The target is a bacterial DUF4926 domain-containing protein, or possibly just one domain of it.

Target sequence: MNTECSQSSHFALCLNNEGYKASLEIGKLYRVIADEQATTHGLIRIVDESGEDYAFSVDRFYPIQLPQTIEAVLLTAS

The site in question takes in the target's strand residues L13, G27, L29 and Y62, its loop residues L15, K21, I26 and I64 through P67, and its helical residues I70, V73 and L74. The binder is a nanobody, and both chains are numbered sequentially rather than by an antibody scheme.

Starting nanobody: QLQLVESGGGLVQPGGSLRLSCEASGFTGVILIMYWYRQAPGKQRELVAFITSDGGTYYADSVKGRFTISRDNAKNTVYLQMNSLRPEDTAIYYCVTAYFTDYGTHNYWGKGTPVTVSS

The predicted pose of the binder on its target:
């Protein structure tokens, strides 16, 4: 099993919603689901406006790195 | 109280400049992203630019080279310097934040500041 990246973004900003205007809003922040197969194919898995996750072209998004202290709070607030 | 206070809009001639400001106050969580959107009459909202807390920036193709987004961390304020303005830049400009709390992510919108570019 190959070593994965030690860091990944859990959120991404939508830059381009062509063809998906019901699912994505430009400038809105969406949660990223880790998906190595999608990553290998230049895709990013996103929980869209429906609440379901789908793989989109990575160039539609700008990954946002959250500070670790904020991630810890969000993970414990469930 | 949560507030986004926009200023700097107005009437300007083509080729002129304006500087928009948006000051965020009353936020108890973390503001990660400050954005500028605009909406012209009869058109959908368009993302103009954003700046992240780590200094990353984005510009729409229609404004690259003319608009500059910047941030004053000490004041929790974002600026949009708009140069070489054109009539197609006429719109209401909205300041928006992505704001994080213990309960998740939130987007907060300002009231908008009108910009008119006309001779």

Every structure and every verdict on binding here is computed, and none is measured. A script picks the substitutions, and each step is compared with the baseline, the best design up to that point.

The first step pairs F50K with T57V in CDR2. The starting nanobody cannot be placed reliably on the target, so neither old residue has an assignable partner. The variant is inferior by the score and is dropped. It has no dependable pose either, so contacts cannot explain the loss.

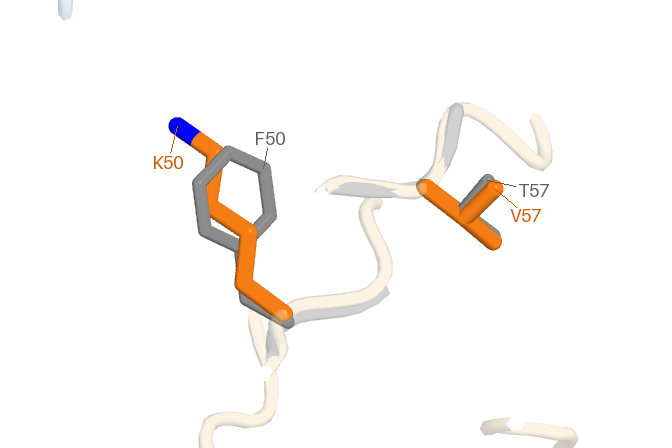
F50K and T57V, with no target residue near enough to draw; close-ups show old side chains in gray, new ones in orange and target residues in blue. These views use one predicted model apiece and draw its polar contacts as dashes; some don't hold up in repeat predictions, and the text doesn't count them.

Next comes V30I, which adds one carbon to a CDR1 valine whose contacts are likewise unknown. Predicted binding is about the same. The placement stays uncertain, and the starting design remains the baseline.

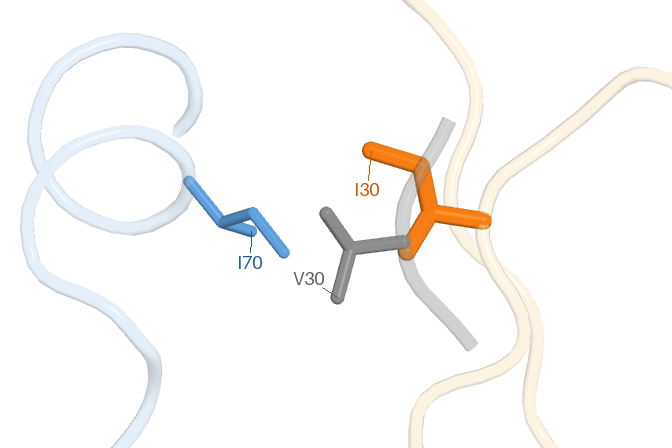
V30I beside the target's I70.

G56D puts an acidic side chain on a CDR2 glycine, again with no known partner. The score hardly moves. The aspartate does nothing evident to settle the nanobody on the target, and it is not kept.

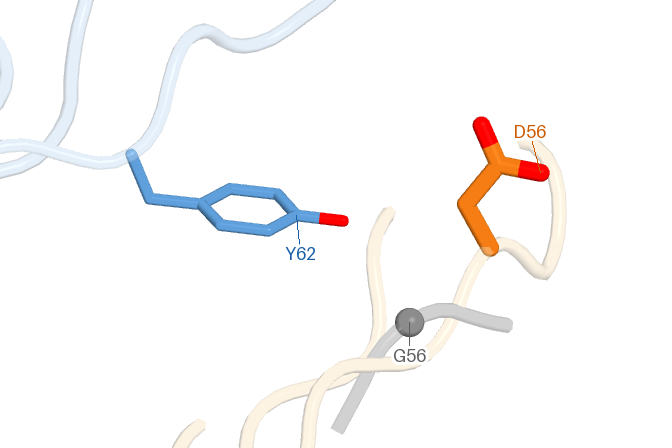
G56D with the target's Y62.

In CDR3, D102N removes a charge while roughly preserving the shape of the aspartate, whose surroundings are unresolved. The substitution is predicted to be harmless, but no more than that. The complex is still ill defined, and the baseline stands.

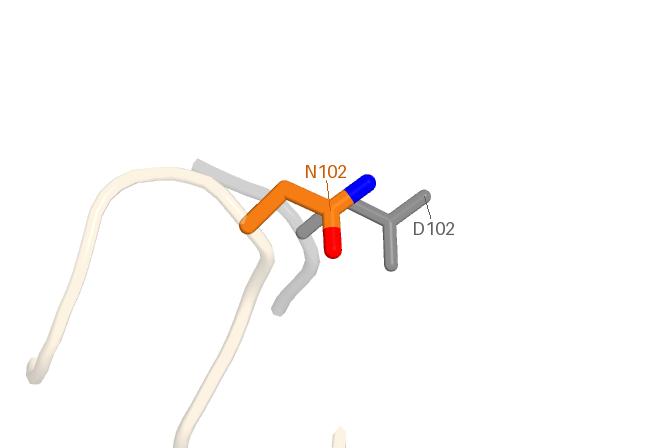
D102N, with no target residue within drawing distance.

Y35G and Y58L together take a tyrosine from each of CDR1 and CDR2, neither with contacts that can be trusted. The variant is about level with the baseline by the score and is set aside. Since both designs lack a reliable pose, the tie says little about what these rings would do in a formed interface.

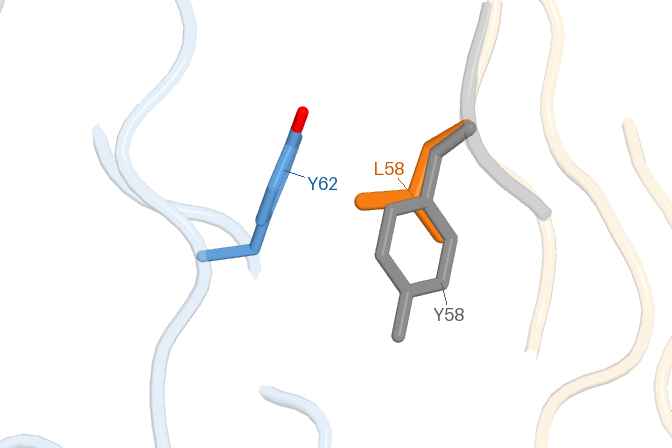
Y58L near the target's Y62.

D102T replaces the same unplaced CDR3 aspartate with a small, branched, neutral residue. Again predicted binding is essentially unchanged, no clear pose emerges, and D102 stays. Taken with the asparagine, this suggests that removing this charge is not enough to seat the nanobody.

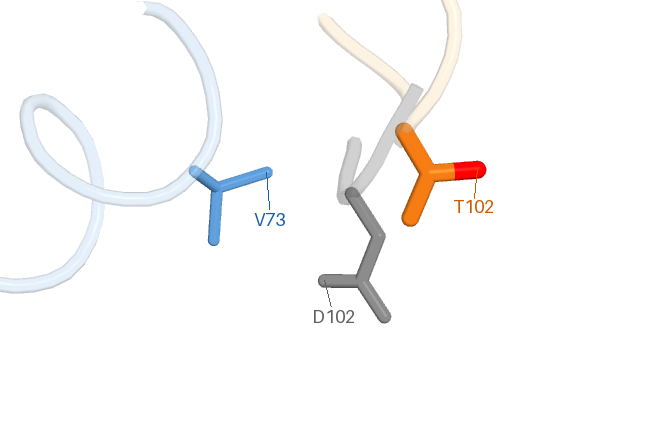
D102T and the target's V73.

Two residues along, G104S gives a small side chain to a CDR3 glycine with no assignable contacts. This is predicted to boost binding greatly, and the variant becomes the baseline. The nanobody now has a credible pose, although S104 itself only grazes the target's L74. So light a contact hardly explains the gain. More likely, serine restricts a backbone that glycine left flexible, favoring a loop shape that fits against the target's helix.

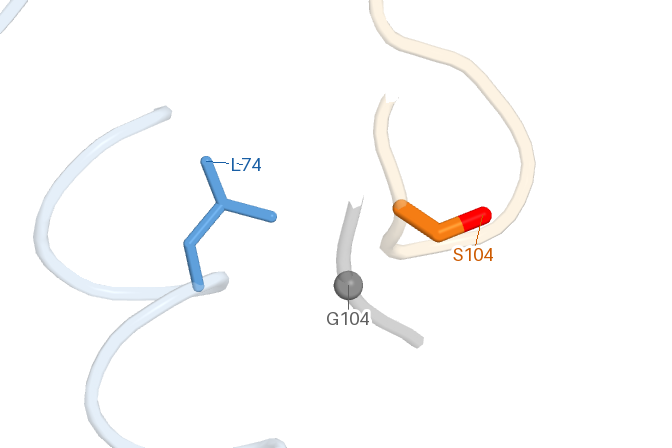
G104S next to the target's L74.

The next step combines D54T in CDR2 with F100K in CDR3. The binder's D54 just brushes the target's Q65, while its F100 rests against I70, V73 and L74 on the target's helix. The pair is predicted to weaken binding severely and is rejected. The pose is no longer reliable. A charged lysine facing three aliphatic side chains is the natural suspect, though its effect is not separated from that of D54T.

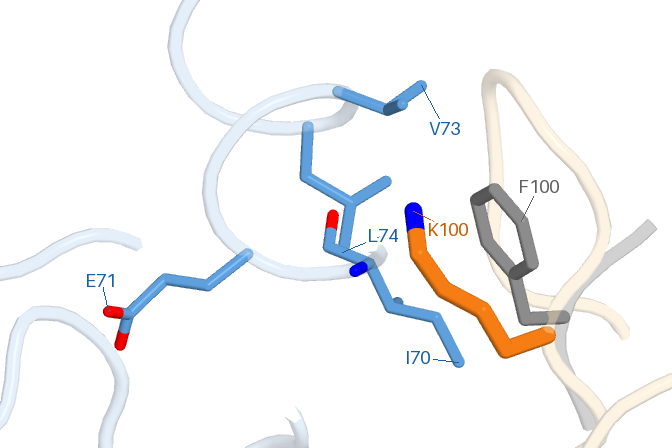
F100K with the target's I70, E71, V73 and L74.

T57S and Y58N alter neighbors in CDR2, where the threonine skims the target's Y62 and the tyrosine lies against both L15 and Y62 of the target. By the score the result is inferior, so neither is retained. S57 has no consistent partner, and N58 packs against the target's Y62 and hydrogen-bonds to it, but does not reach L15. The new polar bond may be poor compensation for the lost nonpolar contact, although T57S could contribute.

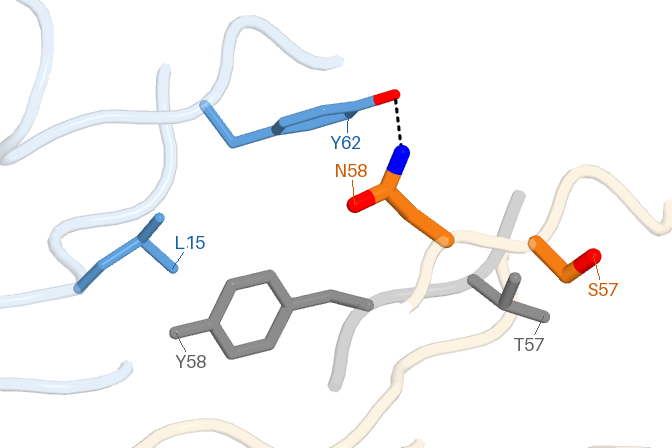
Y58N and T57S with the target's L15 and Y62.

Y58M changes that tyrosine alone, offering the target's L15 and Y62 a flexible nonpolar chain in place of the ring. The substitution is predicted to diminish binding, and Y58 stays. Methionine reaches both of the same residues, so the list of partners does not explain the difference. A flat, rigid ring probably fits them better.

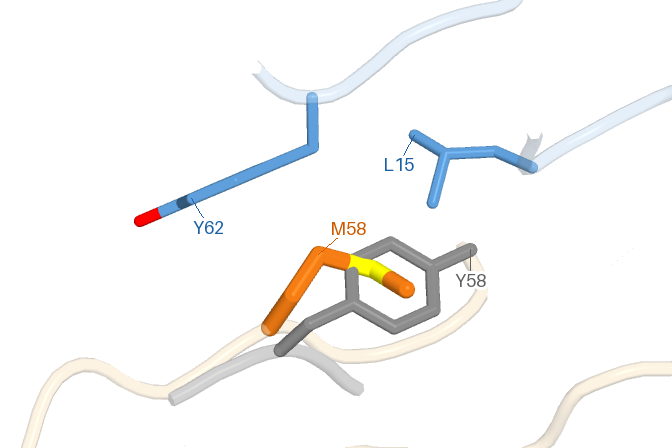
Y58M against the target's L15 and Y62.

Y35H in CDR1 comes with G56I in CDR2. Y35 packs against the target's L13 and G27 and hydrogen-bonds to the G27 backbone, while G56 is in faint contact with the target's Y62. This variant is far inferior by the score and is discarded. It cannot be placed with confidence. The shorter histidine may miss the backbone bond, or isoleucine may strain a turn that suits glycine, and the step cannot distinguish the two.

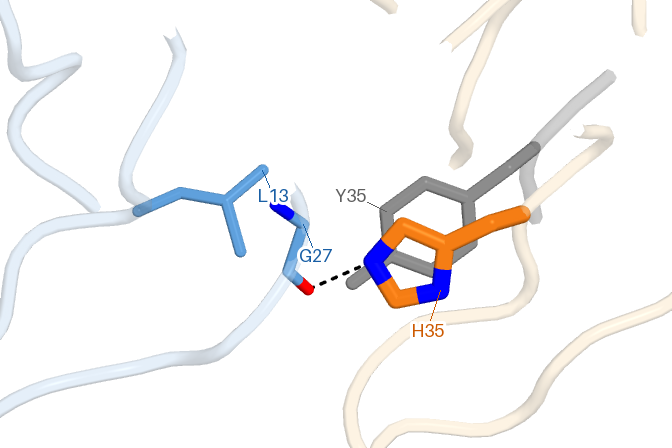
Y35H with the target's L13 and G27.

D54S and S104G change two residues that touch the target only lightly, at Q65 and L74 respectively. Together they are predicted to be very harmful, and the baseline is unchanged. The defined pose disappears. D54S is not tested alone, but the result agrees with the earlier single substitution at 104, which makes the return to glycine the likely cause.

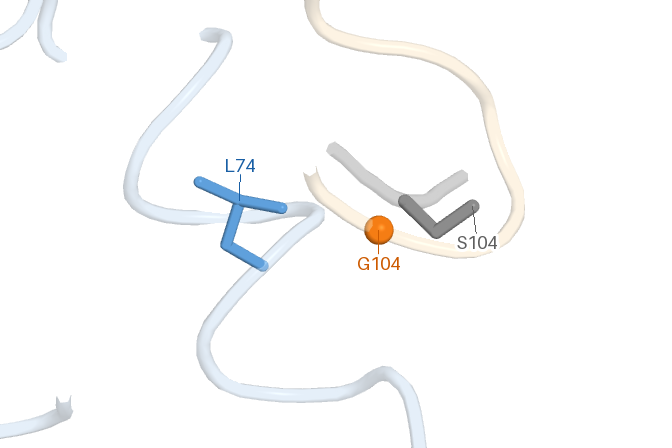
S104G beside the target's L74.

I33V shortens a CDR1 side chain that leans on the target's L29, and the accompanying F50H alters a CDR2 ring that covers the target's L13 and Y62. The combination is predicted to diminish binding sharply and is not carried forward. No trustworthy pose remains. Both substitutions reduce the nonpolar surface offered to the target's strands, so either or both could be responsible.

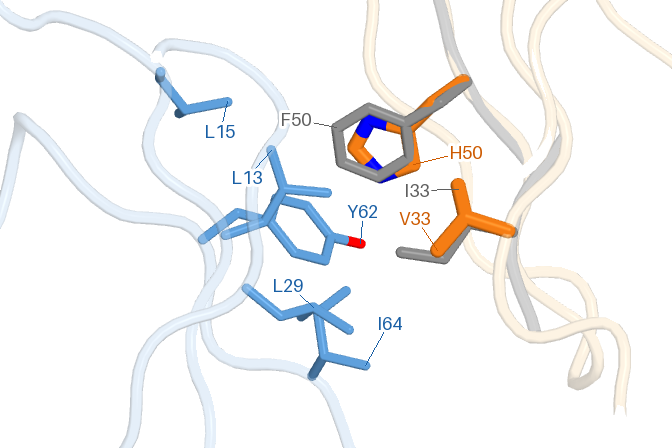
I33V and F50H among the target's L13, L15, L29, Y62 and I64.

V30E in CDR1 is tried with A98M in CDR3. V30 sits against the target's I70, and A98 makes no lasting contact with the target. The pair is predicted to strengthen binding greatly, and both join G104S in the baseline. E30 still packs against I70, presumably through its methylene groups, while M98 reaches the target's L29. Nearby, the binder's I33 shifts from the target's L29 to L13, Y35 gives up its packing on that L13, and F50 gains the target's L15. Methionine plausibly fills space that alanine left empty, but the credit cannot be divided between the two substitutions.

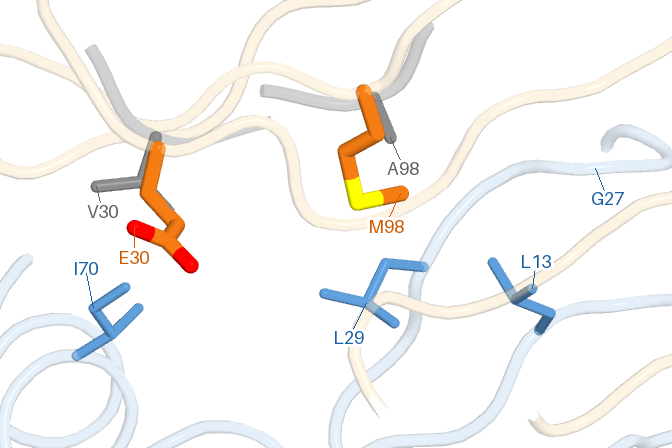
V30E and A98M with the target's L13, G27, L29 and I70.

Y58R returns to the CDR2 tyrosine, which still lies on the target's L15 and Y62. Arginine is predicted to weaken binding markedly and is rejected. It keeps the contact with Y62 but loses L15. A charged group probably suits this nonpolar patch poorly, and like asparagine and methionine, arginine lacks the aromatic ring the position seems to prefer once the interface has formed.

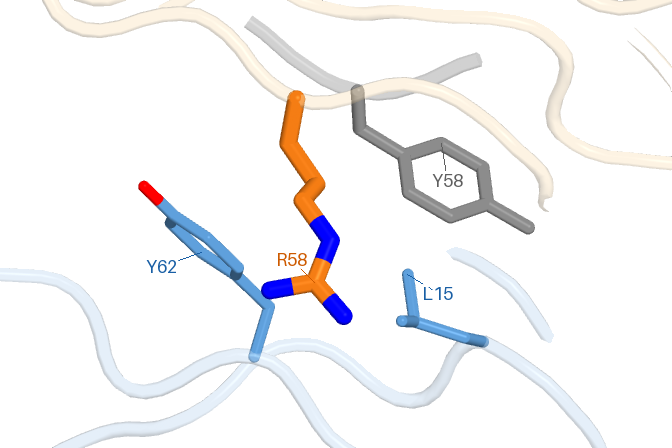
Y58R with the target's L15 and Y62.

F100Y adds a hydroxyl to the CDR3 ring that spans the target's I70, V73 and L74. The change is predicted to be harmless, with no real gain, so F100 is retained. Of those three partners, Y100 keeps only I70. The contacts alone do not explain the tie, though an aromatic ring may be sufficient here.

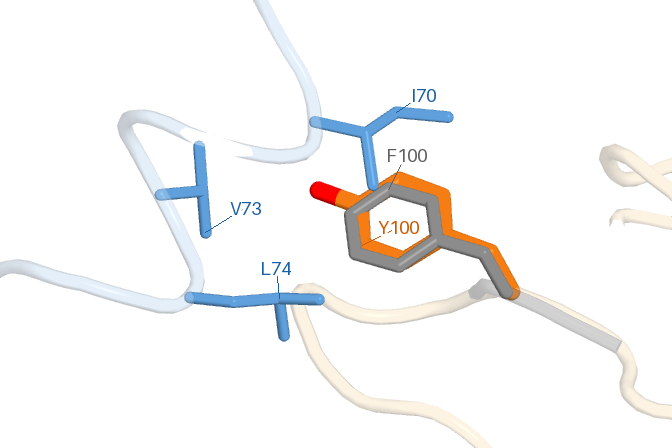
F100Y beside the target's I70, V73 and L74.

T101A and N107T both fall in CDR3, where T101 has no regular partner on the target and N107 only just meets the target's G27. This variant is superior by the score and becomes the baseline. Neither new residue holds a contact with the target, so the benefit is presumably indirect, perhaps through loop conformation, and it cannot be assigned to either one.

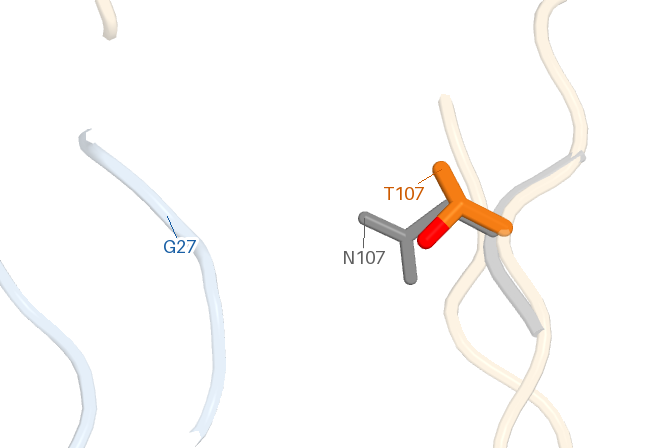
N107T near the target's G27.

F50M and Y103I replace two aromatic residues with nonaromatic, nonpolar ones. In CDR2, F50 covers the target's L13, L15 and Y62, and in CDR3, Y103 rests on the target's V73. The pair is predicted to be very harmful and is dropped. M50 holds on to L13 and Y62 but loses L15, while I103 still meets V73. The lost contact points toward position 50, although removing the ring at 103 may also matter.

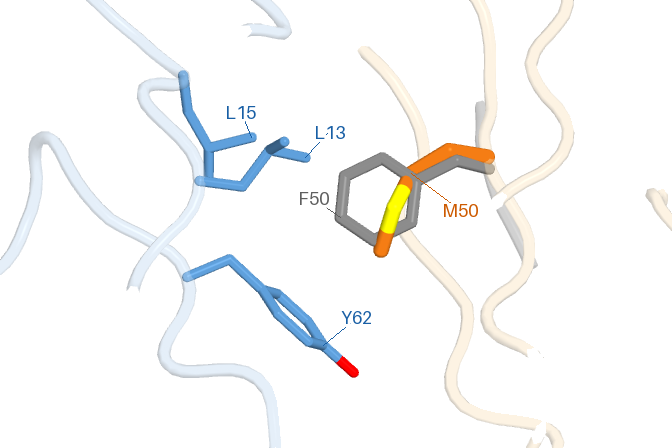
F50M with the target's L13, L15 and Y62.

The best design overall carries V30E, A98M, T101A, G104S and N107T. It is far superior to the start by the score, and its interface is predicted with confidence.

Final nanobody: QLQLVESGGGLVQPGGSLRLSCEASGFTGEILIMYWYRQAPGKQRELVAFITSDGGTYYADSVKGRFTISRDNAKNTVYLQMNSLRPEDTAIYYCVTMYFADYSTHTYWGKGTPVTVSS

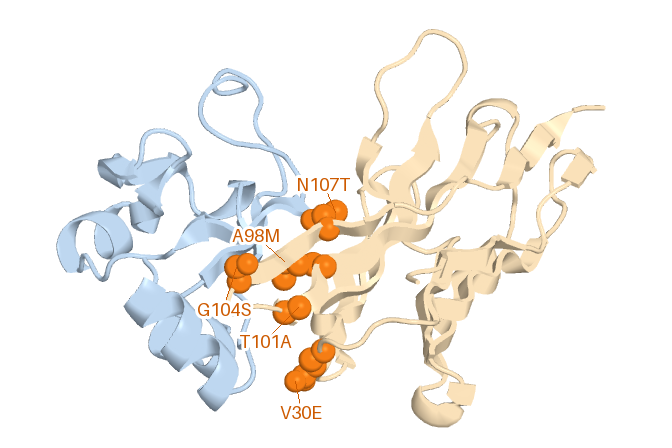
The whole final complex, with the target in pale blue, the binder in pale orange and the side chains that differ from the start as orange spheres.

Against this target, the predictions favor a binder that covers two largely nonpolar patches. On the target's strands and adjoining loops, the binder's F50 lies across L13, L15 and Y62, and its Y58 shares the latter two. Aromatic rings are preferred at both positions. Aliphatic surface completes the cover, with the binder's I33 on the target's L13 and I64, T52 on I64, and the long M98 on L29. The binder's Y35 and framework Y37 add hydrogen bonds to the target's backbone at G27 and I26 respectively, and framework L47 packs against that I26.

On the target's helix, the favored arrangement is an aromatic residue at binder position 100, either phenylalanine or tyrosine. Around it, the binder's Y103 meets the target's V73, T105 meets L74, L32 meets P67 and I70, and E30 also lies on I70. CDR3 residues with little or no contact count too: serine is strongly preferred to glycine at 104, and A101 with T107 is favored as a pair.

The predictions argue against glycine at binder position 104 and against methionine or arginine at 58. Less certainly, because these substitutions come paired with others, they also discourage lysine at 100, histidine at 35, asparagine at 58, and lysine, histidine or methionine in place of F50.